The target was a DUF488 family protein from a Solirubrobacterales bacterium.

Target sequence: MDRIKTKRIYEEASPDDGLRVLVDRLWPRGVKKDRIDQWAKELAPSTELREEFHAHDFDFDEFRARYRVELEGKEDAMRALAAETDGTITLLYGLKDEKHNHAVILAGAMRDLAG

The starting design was a helical minibinder of 68 residues: SERERRREAIFERSRQALAQNPNLNYDEAYEAFNAIIDELGEGLTEEEFDELEDIYFEGWRRAYKARQ

Predicted complex (target, then binder):
Amino acid sequence: MDRIKTKRIYEEASPDDGLRVLVDRLWPRGVKKDRIDQWAKELAPSTELREEFHAHDFDFDEFRARYRVELEGKEDAMRALAAETDGTITLLYGLKDEKHNHAVILAGAMRDLAG
Amino acid sequence: SERERRREAIFERSRQALAQNPNLNYDEAYEAFNAIIDELGEGLTEEEFDELEDIYFEGWRRAYKARQ
């Protein structure tokens, strides 16, 4: 299923985004609530994992591995989110690195559950 | 200019926040920075925000590493 996309919250919204879901644990700076449809903070990486990553205790490959372990306990939440619509879901994040971020990992995990 | 004064104020407030609170965890540090930006950050470009945020979290990271 290729209907799950990722986009930085600060990029321009598009009708093609479908359901716009923020997946940060903390509300990103300067963002008004009308910019998103849902805040799924429970799917974000844990506070401890984010702290260690942003402290540079390990690299993104290790972050991915640890976050995927956290997501094993969140299968029901991922399925519930996927069931919110038959259309596009765009996972929104605040981090400026568009390739190496938690939303990309979450999108992959959600796609794995679908198929 | 007013923009330069805002940037300097944010920078100074950010340094003071970390100096006064050296044991903030990541979430607390992020919320402290957002409070400063909510107060002083109107009119700054995204590049200016990113630069100030990077400087702030570099400081946070030093404090984090020092207490390990």

The site on the target comprised a helical stretch (T47, R50, E51, H54 and A55), the strand residue R8, and loops contributing Y10, L26 through G30, H56, D57 and K96. It thus mixed charged side chains with nonpolar surface. Nothing described here was measured; every structure and every effect on binding was a computed prediction.

Each candidate was made from the template, the best design so far, which at first was the starting design.

## Candidate 1: E46I

E46I, in binder helix 3, was predicted to boost binding. The glutamate had formed salt bridges with target R8 and R29, whereas isoleucine rested against target Y10, and binder D38 now paired with R29. Nonpolar contact with the aromatic ring may have been worth more here than charge pairing. The edit was carried forward.

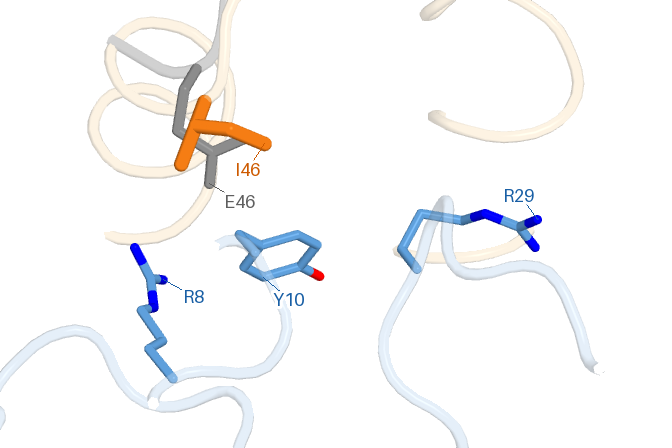
E46I is shown near target R8, Y10 and R29, with the old side chain gray, the new one orange and target residues blue. In every panel, a dashed line is a polar contact in that particular model; a bond that most other predictions lack is treated as absent in the text.

## Candidate 2: N25S+I37V

The predicted effect of N25S+I37V was positive. Binder loop position 25 only grazed target E51 with either side chain. In helix 2, valine gave up the isoleucine's contact with target R29, which exchanged its salt bridge to binder D38 for bridges to D50 and E53. The smaller side chain may have let the arginine settle differently, although neither edit was tested alone. Both entered the template.

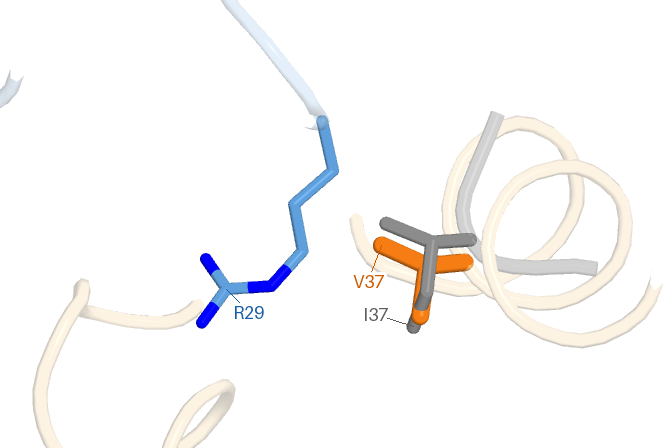
I37V is shown beside target R29.

## Candidate 3: S25G+D27M

With S25G+D27M, the design was predicted to bind more weakly. Methionine kept the aspartate's contact with target L26 and reached T47, but could not replace its salt bridge to target R50. New contacts from binder Y26 to target R50 and H54 apparently did not compensate. Either the lost charge or a more flexible glycine loop could have been responsible, and both edits were dropped.

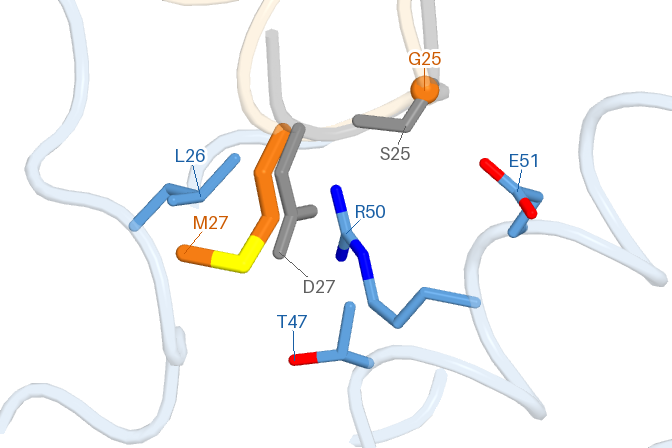
S25G+D27M is shown with target L26, T47, R50 and E51.

## Candidate 4: D50E

D50E was predicted to diminish binding. In helix 3, the aspartate had bridged target R8 and R29 while lying against K96. Glutamate retained R8 and K96 but lost R29, as did binder E53. Since the charge was unchanged, the extra methylene group probably fitted this network poorly. The template kept D50.

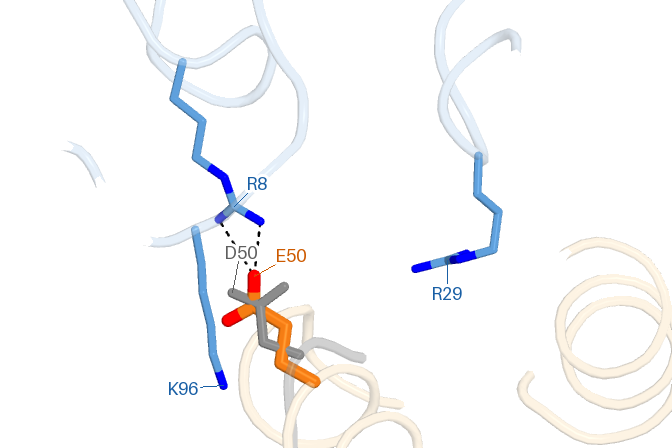
D50E is shown among target R8, R29 and K96.

## Candidate 5: L18F+N21I

L18F+N21I was predicted to be damaging and was discarded. Neither position, in helix 1 and the following loop, made lasting contact with the target before or after. Nevertheless, target R29 switched from binder D50 and E53 to D38, and binder Y64 lost its hydrogen bond to target D57. Direct contacts did not explain these shifts.

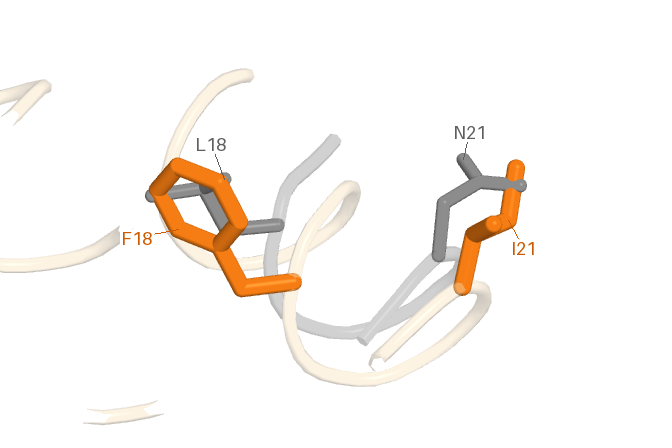
L18F+N21I is shown with no target residue near enough to draw.

## Candidate 6: R61N

R61N, in helix 3, had a negative predicted effect. Arginine had hydrogen-bonded to the backbone of target H54 and lain along H54, A55 and H56. Asparagine bonded to the backbones of H54 and A55 but packed against A55 alone, suggesting that added hydrogen bonding could not replace the longer side chain's coverage. R61 stayed.

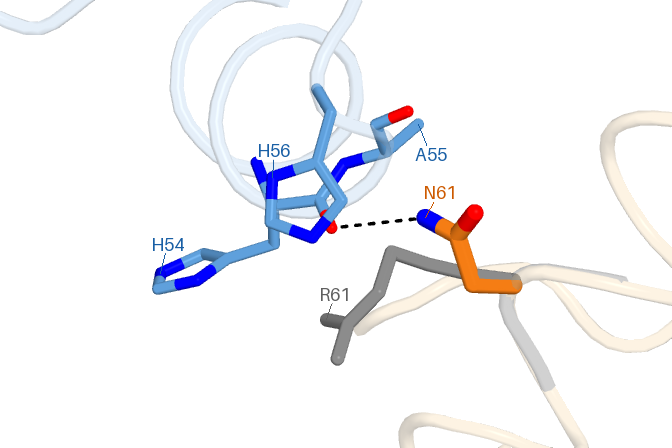
R61N is shown with target H54, A55 and H56.

## Candidate 7: R61K

The R61K candidate was predicted to bind more weakly than the template. Lysine touched target A55 and gained a salt bridge to D57, but lost the contacts with H54 and H56, while binder Y64 lost its hydrogen bond to D57. Positive charge alone therefore seemed insufficient, and arginine, with its broad guanidinium group, was retained.

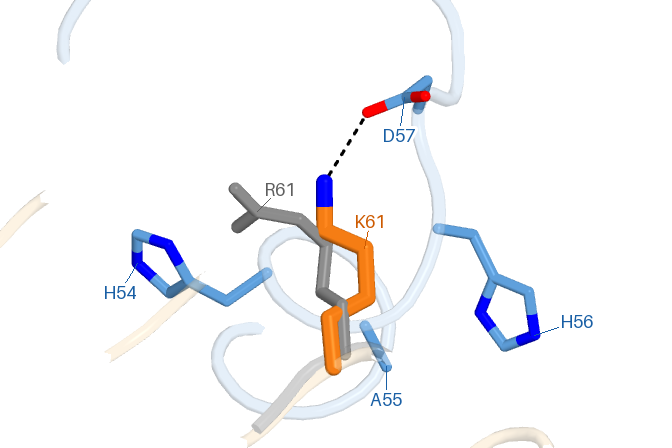
R61K is shown with target H54, A55, H56 and D57.

## Candidate 8: E31W+D50K

E31W+D50K was predicted to diminish binding. Tryptophan in helix 2 made fuller contact with target L26. Lysine reached target Y10, but gave up the aspartate's salt bridges and placed a positive charge near target R8; binder E53 also parted from target R29. Repulsion plausibly outweighed the gains, which included new polar contacts from binder Y30, N34 and D38. Neither edit was kept.

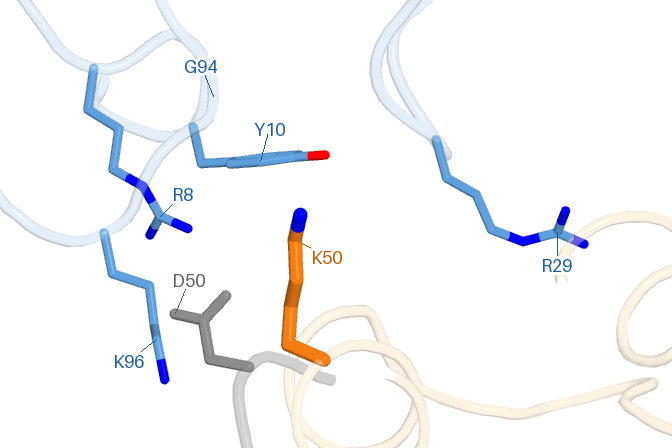
D50K is shown amid target R8, Y10, R29, G94 and K96.

## Candidate 9: Y26K

Y26K was predicted to be severely damaging. The tyrosine, in helix 2, had rested on target E51 and H54, its backbone hydrogen-bonded to E51. The lysine variant could not be placed reliably on the target, so its contacts were unknown. Loss of the ring's flat packing surface was a likely cause, and Y26 remained.

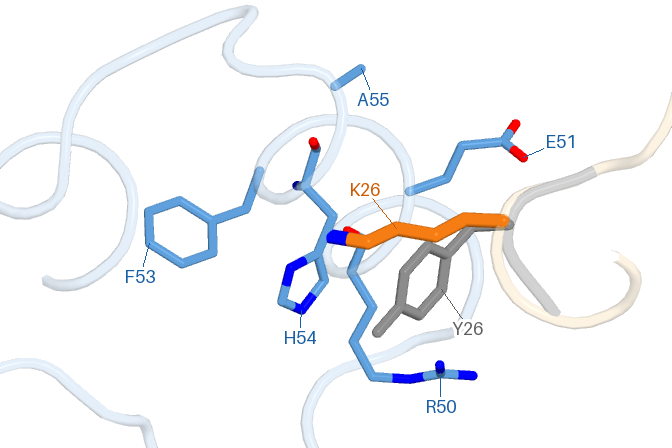
Y26K is overlaid on the earlier design's pose, near target R50, E51, F53, H54 and A55.

## Candidate 10: E31L+F49L

With E31L+F49L, the design was predicted to bind more tightly. Binder L31 nestled against target L26, which glutamate had scarcely reached, while L49 in helix 3 lost most of the phenylalanine's contact with target R29. Hydrophobic packing between leucines offered a reasonable explanation, but the edits were not separated. Both joined the template.

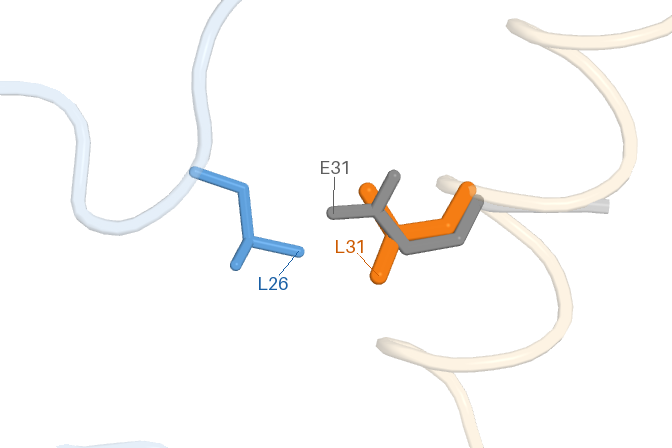
E31L is shown beside target L26.

## Candidate 11: V37W+W60V

The predicted effect of V37W+W60V was strongly negative. Binder V37 touched target R29 in the current template, and tryptophan did likewise. In helix 3, however, V60 lost the contacts that W60 had made with target E51, H54 and A55. Binder R61 also stopped packing against the target histidines, and D50 separated from R29. Removing the large ring probably hollowed out this patch, though bulk at position 37 may have contributed. The template was unchanged.

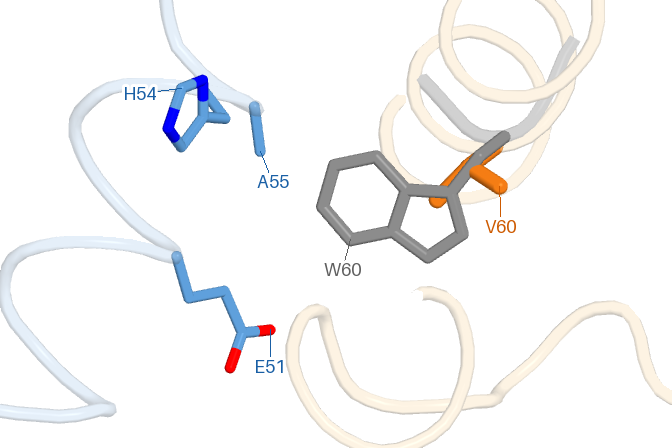
W60V is shown with target E51, H54 and A55.

## Candidate 12: V37L+I46A

V37L+I46A was predicted to be damaging. Leucine preserved the contact with target R29, and binder L49 gained one, but alanine hardly reached target Y10. This was consistent with a need for nonpolar bulk at binder position 46, without excluding a cost from V37L. Both edits were set aside.

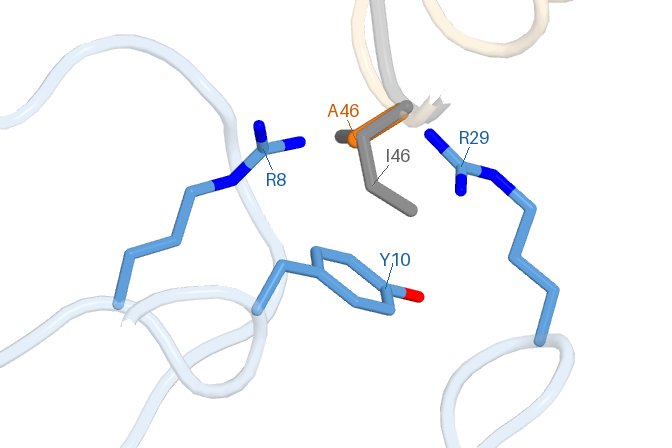
I46A is shown near target R8, Y10 and R29.

## Candidate 13: V37K

V37K was predicted to diminish binding. Lysine still lay against target R29, but that arginine left binder D50 and E53 for D38, and binder N34 lost its hydrogen bond to the backbone of target W27. A neighboring positive charge may have displaced the arginine. Valine was retained.

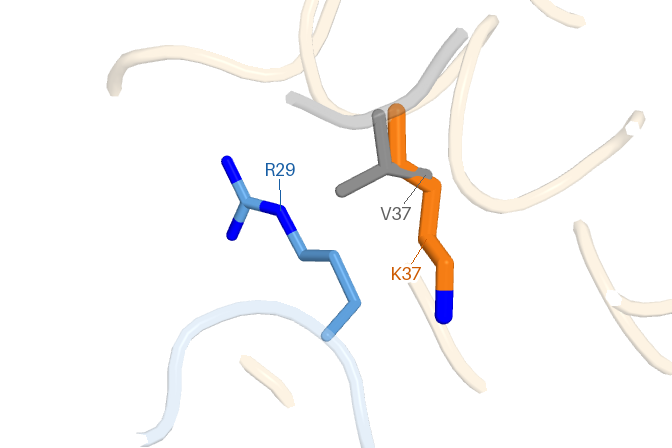
V37K is shown next to target R29.

## Candidate 14: S25E+Y64R

S25E+Y64R was predicted to be tolerated, with essentially no net change. Binder position 25 remained marginal to target E51. In helix 3, R64 kept the tyrosine's contact with target A55 and formed salt bridges to E51 and D57. However, binder K65 lost its bonds to A55 and D57, and R61 its packing against target H54. Gains and losses apparently canceled, and the template stood.

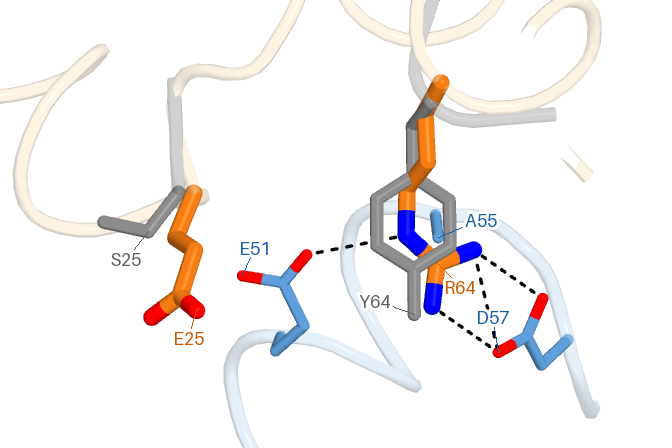
S25E+Y64R is shown with target E51, A55 and D57.

## Candidate 15: E53Y+R61Q

The E53Y+R61Q candidate was predicted to bind more weakly and was not adopted. Tyrosine in helix 3 merely brushed target R29, forfeiting a salt bridge, although binder F33 now met that arginine. Glutamine hydrogen-bonded to target H56 and the H54 backbone but packed only against H56. Either loss could have mattered.

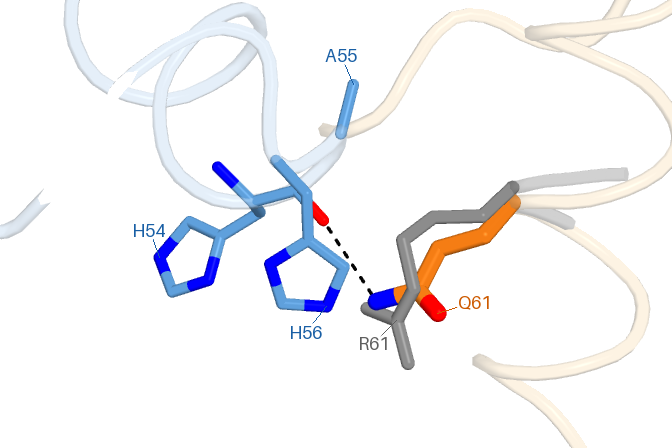
R61Q is shown with target H54, A55 and H56.

## Candidate 16: Y26F+V37P

For Y26F+V37P, the predicted effect was negative. Phenylalanine preserved the packing against target E51 and H54 and added R50, but lost the tyrosine's hydrogen bond to H54. Proline largely withdrew from target R29 and, lacking a backbone amide hydrogen, may have disturbed helix 2. The costs could not be apportioned, and neither edit was kept.

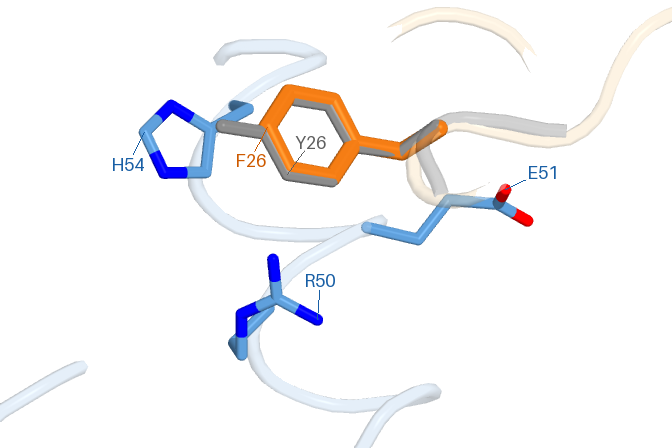
Y26F is shown with target R50, E51 and H54.

## The resulting design

Candidate 10 was the best overall. It carried N25S+E31L+I37V+E46I+F49L and was predicted to bind far more tightly than the starting design, with a confidently modeled interface.

Final sequence: SERERRREAIFERSRQALAQNPNLSYDEAYLAFNAIVDELGEGLTIEELDELEDIYFEGWRRAYKARQ

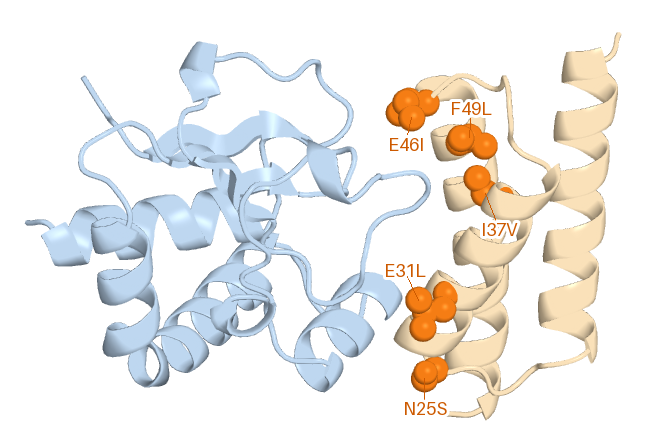
The final complex is shown with the target pale blue, the binder pale orange and side chains that differ from the start as orange spheres.

Against target E51 through D57, the predictions favored large binder side chains: aromatic Y26 and W60, and arginine at 61, supported by Y64 and K65. Around target L26 and Y10, they favored nonpolar packing from binder Y30, L31 and I46. The target's basic residues were best met by acids, with binder D27 facing R50, D50 facing R8 and R29, E53 facing R29, and D54 facing K96. Near target R29, the preferred arrangement included a small, uncharged valine at binder position 37, with N34 bonded to the target backbone.

The predictions disfavored lengthening binder D50, placing lysine at 26 or 37, and substituting R61, even with its charge preserved. On the less certain evidence of paired edits, they also argued against shrinking W60 or I46, removing the acids at 27 and 53, and reversing the charge at 50.